The target was a predicted heme/steroid binding protein from Sphingobacterium psychroaquaticum.

Target sequence: MEHDCPTYTKSQLALRNGQDKPEIWVCYKGLIYDVSLSRLWRNGKHYEHWAGQDLTDELADAPHADHVFAKFTVIGKLA

Starting nanobody, numbered sequentially along its chain: EVQLQASGGGLVQAGGSLRLSCAASGSIDAINFLAWYRQSPGKERELVAKSFGRRTHYADSVKGRFTISNDAAKNTVDLQMNSLKPEDTAVYYCNAANPFIIDPDDPNAEVWGQGTQVTVSS

Co-folded model of the target and the binder:
Amino acid sequence: MEHDCPTYTKSQLALRNGQDKPEIWVCYKGLIYDVSLSRLWRNGKHYEHWAGQDLTDELADAPHADHVFAKFTVIGKLA
Amino acid sequence: EVQLQASGGGLVQAGGSLRLSCAASGSIDAINFLAWYRQSPGKERELVAKSFGRRTHYADSVKGRFTISNDAAKNTVDLQMNSLKPEDTAVYYCNAANPFIIDPDDPNAEVWGQGTQVTVSS
């Protein structure tokens, strides 16, 4: 795996919401994922409150959450 | 394929309460954005309440009066509406959206239920 991937702060993550910066990232269990391939995030008028955020606690009760993030590219780690 | 059916609307006097229910034919768990919208005649459909995971968001006009909840045992998303006002009169629609579906043509990416009428008399 990518043991040397970059580390980002919460503030740096928050800018990647598709509005402040064109990238759309979310964090889950310490890893930052690029979710831009999902059209709902990229055109996400309804999802802007969650883009650029750590979703670990939000998804704690969700089945299959680990699995759904496996299809997205890991950008780095959250500090 | 997820299909949604909203129910529980009706006529109620101002100050009253109603509970809307949205039944799903598939799972509506924390992976989906779950929402209620409403539309009055001649107006655009507007967000009322939405949830994703453990976080909820409400329109300012309903905050403190309405509560969105998910009942996994009944496979429903409900909207408890208290202290109803005539301004709340509208057709209410439930919505489920899965932000992790990449295929833009997947019919489960975003699903709308049929509306249910809520009428609040003064």

None of these binders was made or tested; all structures and effects on binding were computed.

The first candidate carried R55W+F100L, and the starting design was predicted to remain the better binder. In the binder, Arg55 of CDR2 had formed a salt bridge with target Glu58, while Phe100 of CDR3 had rested against target Val68, Phe69 and Phe72. The candidate could not be placed reliably on the target. Losing either the charge pair or the aromatic ring may have been responsible.

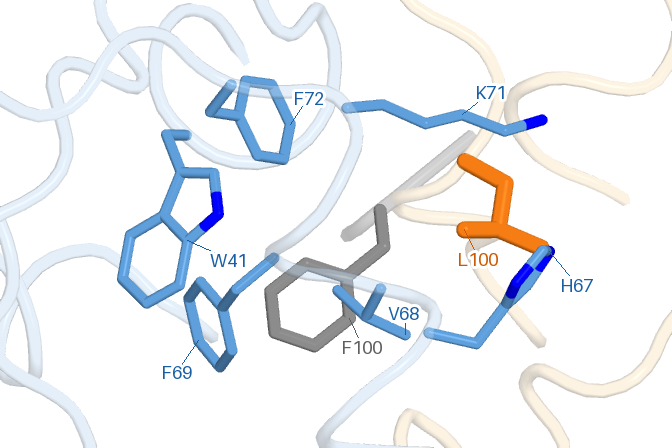
F100L near target Val68, Phe69 and Phe72, with the old side chain gray, the new one orange and target residues blue. The close-ups each come from a single predicted structure, whose polar contacts are dashed; the text counts only contacts that most of the models share.

Following D29N+I31D+H57K, the complex was predicted to be less stable. Binder Ile31 in CDR1 had touched target Ala62 and Ala65, His57 in CDR2 had met target His49, and Asp29 had only grazed target Pro63. No dependable binding geometry emerged, so the contacts could not show which mutation was costly.

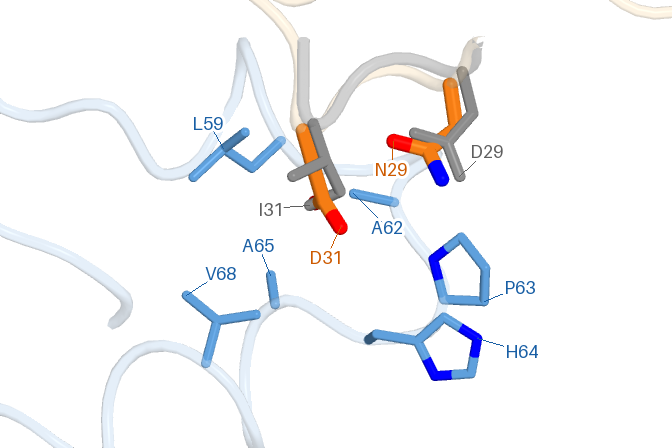
I31D and D29N beside target Ala62, Pro63, His64 and Ala65.

With D29I+A30G+R54K in place, the binder was predicted to roughly match the starting design, which was retained. Binder Ile29 found no consistent partner, Gly30 only brushed target Ala62, and Lys54 lacked the salt bridge that Arg54 had made with target Asp61. That bridge appeared dispensable here, as charge pairs exposed to water often are.

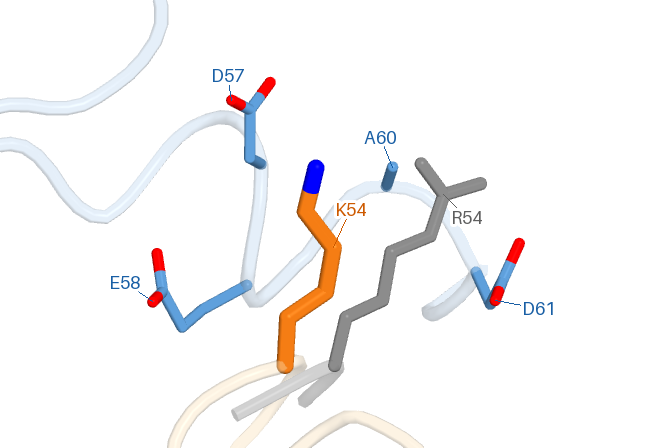
R54K near target Asp57, Glu58 and Asp61.

Applied to the starting design, H57L+F100W was predicted to benefit binding. Binder Leu57 kept the contact with target His49 and added Trp50. Binder Trp100 retained the hydrophobic partners of phenylalanine and the backbone hydrogen bond to target Lys71, while its larger ring also reached target Trp41. Both mutations plausibly covered more nonpolar surface, though their contributions could not be separated. This candidate became the best design so far.

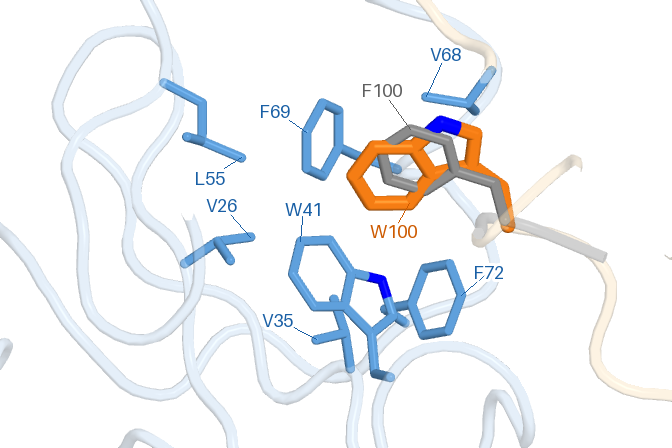
F100W among target Trp41, Val68, Phe69 and Phe72.

With R54K+A97Y+P99Y, the modelled complex seemed far more loosely bound. In CDR3, binder Ala97 had touched target Leu40, and Pro99 had lain against target Trp41, with backbone hydrogen bonds to that residue and Ser38. The new arrangement was uncertain. Since R54K had appeared in a neutral candidate, the tyrosines were likelier causes, perhaps through crowding or the loss of proline's rigidity.

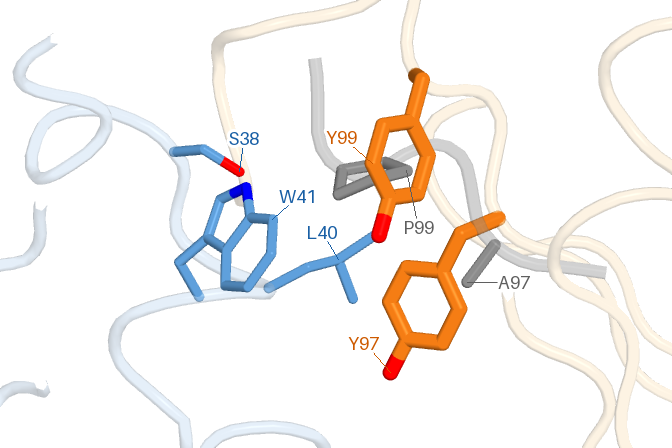
P99Y and A97Y, laid onto the earlier design's pose, beside target Ser38, Leu40 and Trp41.

The F33Y+I102A change seemed to hurt predicted binding. Binder Phe33 in CDR1 had contacted target Trp41 and Trp50, and Ile102 in CDR3 had contacted target Leu37, Lys71 and Phe72. Tyrosine added a hydroxyl near aromatic rings, while alanine removed most of a hydrophobic side chain. Either could have mattered, but the model was too uncertain to tell.

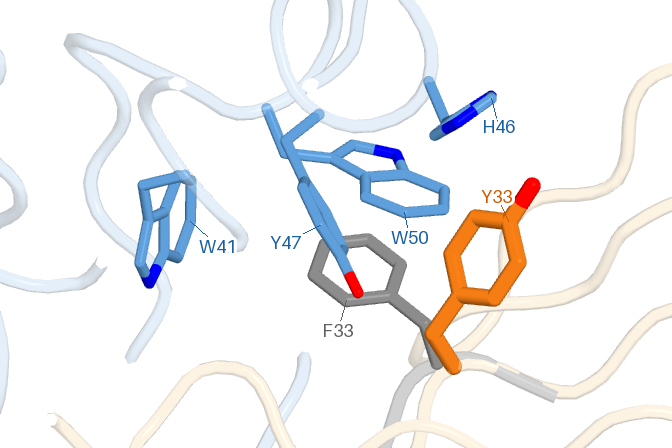
F33Y near target Trp41, His46, Tyr47 and Trp50.

Had F33L+R55G gone ahead, the best design so far would have been about matched in predicted binding. Binder Leu33 touched target Tyr47 and Trp50 but no longer Trp41. Binder Gly55 gave up the salt bridge to target Glu58 yet kept a backbone hydrogen bond to it. New contacts, including those from binder Phe52 and Pro99 to target Tyr47, may have compensated. Neither mutation was carried forward.

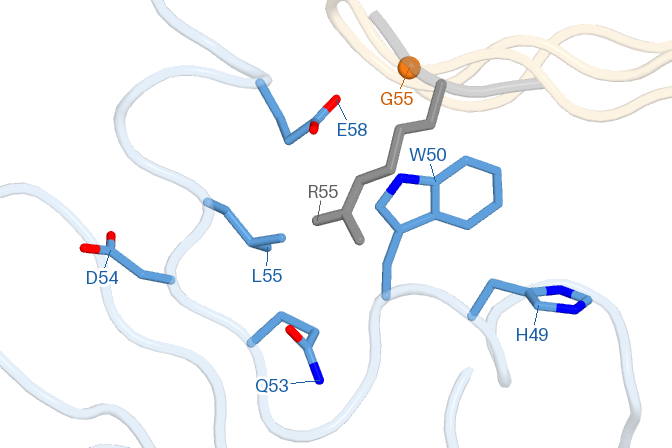
R55G beside target His49, Trp50 and Glu58.

Following I31A+P99I+I101H, the computed complex was less stable. Binder Ala31 no longer reached target Ala65 and Val68. Binder Ile99 still touched target Trp41 but lacked the backbone hydrogen bonds seen with proline. These losses apparently outweighed new backbone hydrogen bonds from binder His101 to target Ser38 and from binder Pro104 to target Arg39.

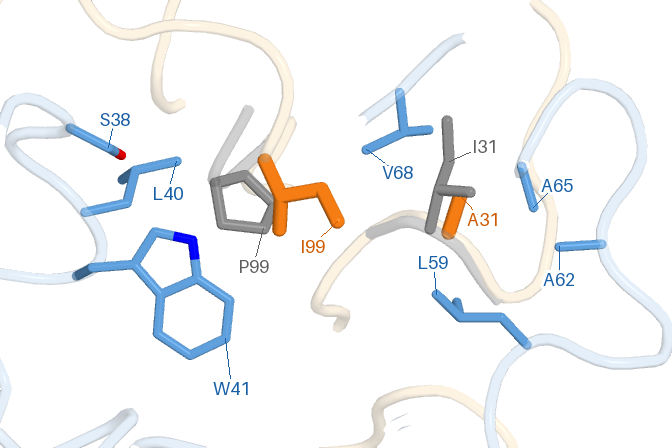
P99I and I31A with target Ser38, Trp41, Ala65 and Val68.

With I31E+R55S+P104E in place, the binder was predicted to outperform the best design so far. Binder Glu104 in CDR3 kept the contact with target Arg39 and gained a salt bridge to Arg42, a natural fit for this basic patch. Binder Ser55 hydrogen-bonded to target Glu58 in place of the salt bridge, and neighbouring Arg54 gained hydrogen bonds to the target backbone at Asp57 and Glu58. Binder Glu31 lay against target Ala62 and His64. Although binder Phe52 and Trp100 each lost a backbone hydrogen bond, all three mutations were kept.

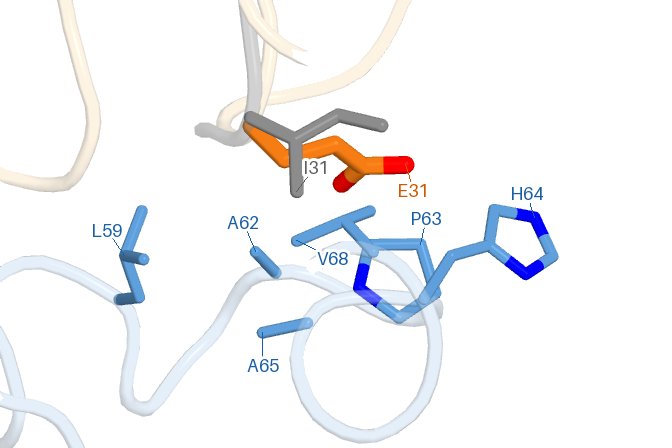
I31E near target Ala62, His64, Ala65 and Val68.

Applied to this new binder, R54H+N98H was predicted to be strongly detrimental. Binder His54 made a hydrogen bond to target Asp61 but lost arginine's salt bridge and its bonds to Asp57 and Glu58. Binder Ser55 also lost its backbone bond to target Glu58, while His98 in CDR3 only skimmed the target. Disruption of the CDR2 hydrogen-bond network was a plausible cause.

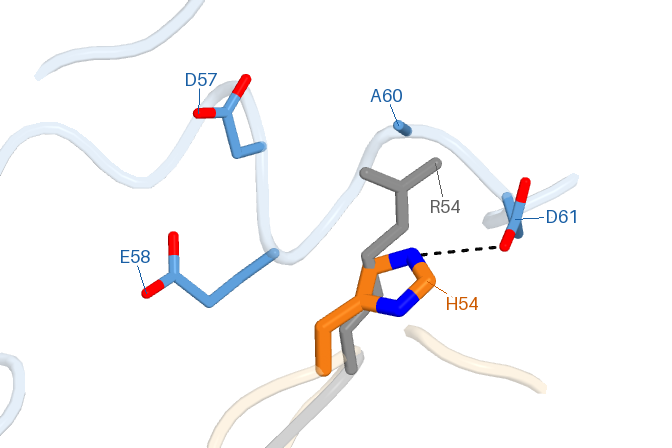
R54H beside target Asp57, Glu58 and Asp61.

With F33E+F52W+G53I, the predicted complex seemed much more loosely bound. Binder Phe33 had sat among target Trp41, Tyr47 and Trp50, and binder Phe52 against target Trp50, Leu55, Glu58 and Leu59. No trustworthy placement was found. A charge among aromatic rings could have been costly, as could extra bulk at adjacent CDR2 positions.

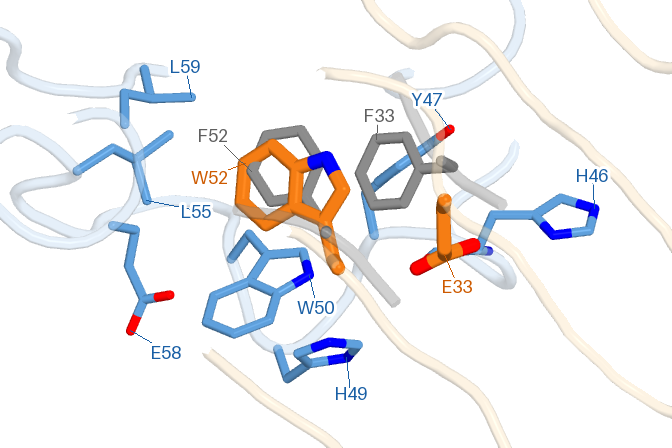
F52W and F33E with target Tyr47, Trp50, Leu55 and Leu59.

The G53K+A97V+I102Q change seemed to hurt computed binding severely. Binder Gly53 had lightly touched target Glu58 and Leu59, while Ala97 and Ile102 had met target Leu40 and Leu37, respectively. Without a reliable model, the cause remained unclear. Both candidates replacing Gly53 had fared very poorly, hinting that the loop needed glycine's small size or backbone freedom.

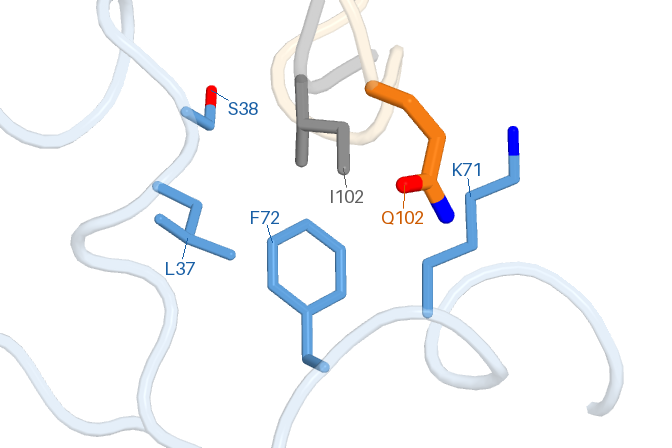
I102Q, laid onto the earlier design's pose, near target Leu37, Lys71 and Phe72.

When A97G+I102T went ahead, the best design so far was outperformed in predicted binding, and both mutations were kept. Binder Thr102, branched like isoleucine but smaller and more polar, preserved the contacts with target Leu37, Lys71 and Phe72. Binder Gly97 and Pro99 both had less contact with target Leu40 than before. The contacts did not explain the gain.

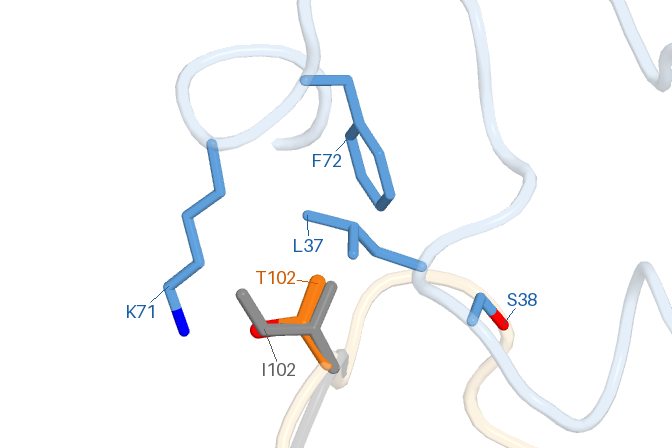
I102T beside target Leu37, Ser38, Lys71 and Phe72.

Following F52H+D106E, the complex was expected to be far less stable, and its geometry could not be settled. Binder Asp106 in CDR3 had scarcely reached target Arg39, whereas Phe52 had occupied the largely hydrophobic patch around target Trp50, Leu55 and Leu59. Placing a smaller, polar histidine there was the likelier cause.

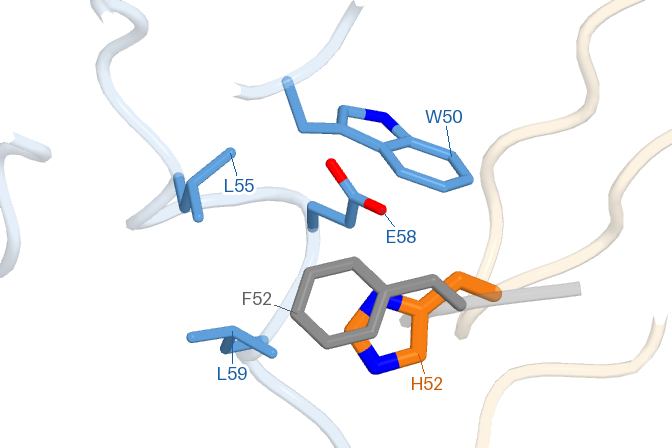
F52H among target Trp50, Leu55, Glu58 and Leu59.

With E31R+N98L in place, the binder was predicted to underperform the best design so far by a wide margin. Binder Glu31 had lain along target Ala62, Pro63 and His64, hydrogen-bonding to the His64 backbone; the longer, oppositely charged arginine made no lasting contact. The whole binder shifted. Its Leu98 gained a backbone hydrogen bond to target Tyr47, but its Phe33 left target Trp41 and Trp50, probably a poor exchange.

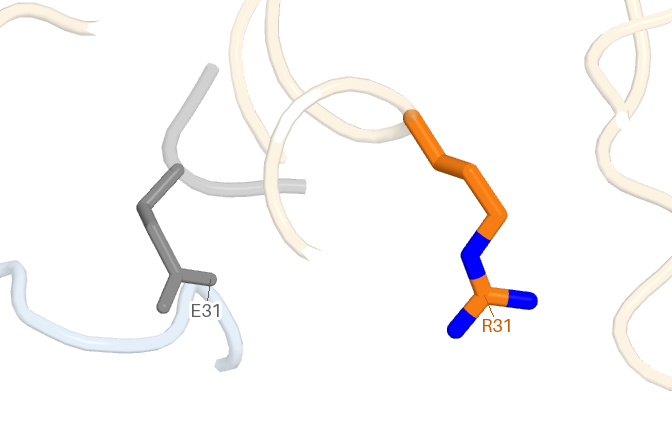
E31R, with the old binder laid onto the new pose and no target residue close enough to be drawn.

Applied to the best design so far, E31T+F33W+G97L was predicted to be beneficial, and it was carried forward. Binder Thr31 contacted target Ala65 and Val68, as isoleucine once had, and Leu97 restored a hydrophobic contact with target Leu40. Binder Trp33 left target Trp50 but spread its larger ring across Leu40, Trp41, Gly44 and Tyr47. Nearby, binder Leu34 gained a backbone hydrogen bond to target Tyr47, and framework Tyr37 met target His46. This broader coverage probably helped, though no single mutation could claim the credit.

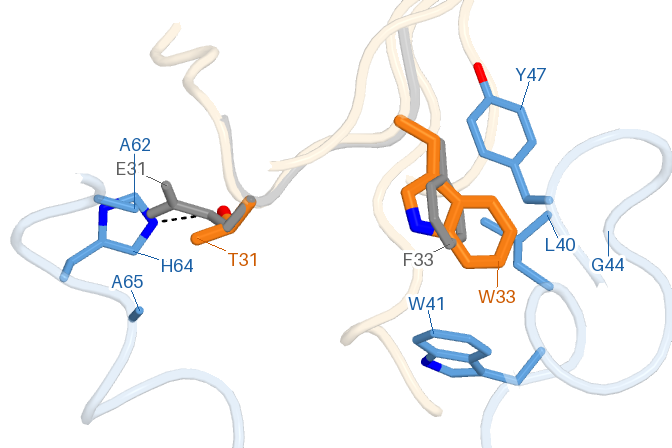
E31T and F33W with target Leu40, Trp41, Gly44, Tyr47 and Ala65.

With W33F+S55R, the modelled complex seemed far more loosely bound. Binder Arg55 recovered its salt bridge to target Glu58, but Phe33 reached only target Tyr47 and Trp50. The backbone bond from binder Leu34 and the framework contacts with target His46 disappeared. The restored charge pair apparently could not make up for them.

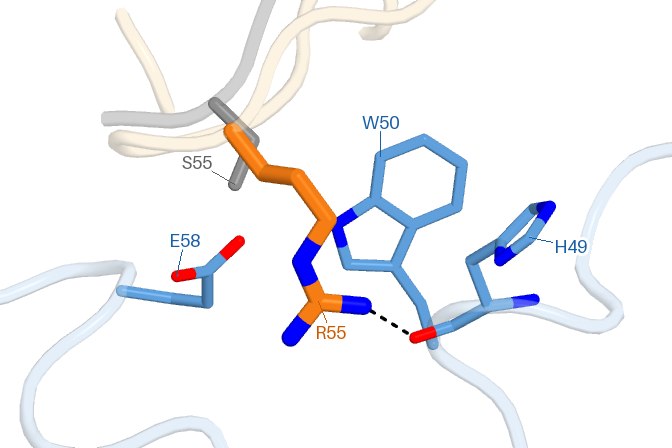
S55R beside target His49, Trp50 and Glu58.

The T31D+W33F change seemed to hurt predicted binding greatly. Binder Asp31 made only glancing contacts where threonine had rested against target Ala65 and Val68. Binder Phe33 again missed target Leu40, Trp41 and Gly44, and the backbone bond from binder Leu34 was again lost. Two large declines sharing W33F suggested that tryptophan mattered here, although neither isolated it.

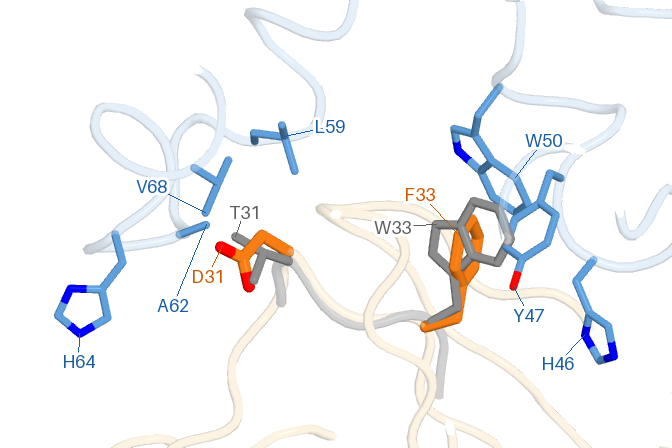
W33F and T31D with target Tyr47, Trp50, Ala62 and Val68.

The best design overall carried I31T+F33W+R55S+H57L+A97L+F100W+I102T+P104E. It was predicted to bind far better than the starting nanobody, and its interface was modelled with confidence.

Final sequence: EVQLQASGGGLVQAGGSLRLSCAASGSIDATNWLAWYRQSPGKERELVAKSFGRSTLYADSVKGRFTISNDAAKNTVDLQMNSLKPEDTAVYYCNALNPWITDEDDPNAEVWGQGTQVTVSS

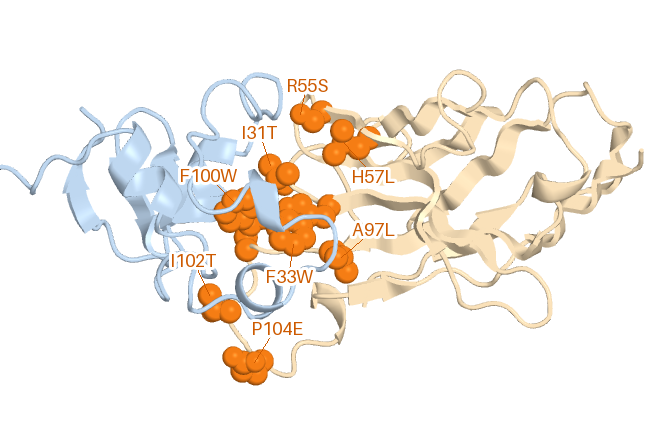
The final complex, with the target pale blue, the binder pale orange and the side chains that differ from the start as orange spheres.

The predictions favored a binder with an aromatic anchor in each loop: Trp33 against target Leu40, Trp41 and Tyr47; Phe52 against target Trp50, Leu55 and Leu59; and Trp100 against target Trp41, Val68, Phe69 and Phe72. Around these, they favored leucines at binder positions 57 and 97, compact threonines at 31 and 102, and retention of Gly53 and Pro99. Polar residues matched the target's charged patches, with binder Arg54 and Ser55 engaging target Asp57, Glu58 and Asp61, and binder Glu104 and Glu110 pairing with target Arg42 and Arg39, respectively.

The predictions disfavored candidates that replaced binder Phe52, Gly53 or Pro99, returned Trp33 to phenylalanine, or placed glutamate at 33, histidine at 54, or aspartate or arginine at 31. Because every candidate combined mutations, each of these preferences remained an inference.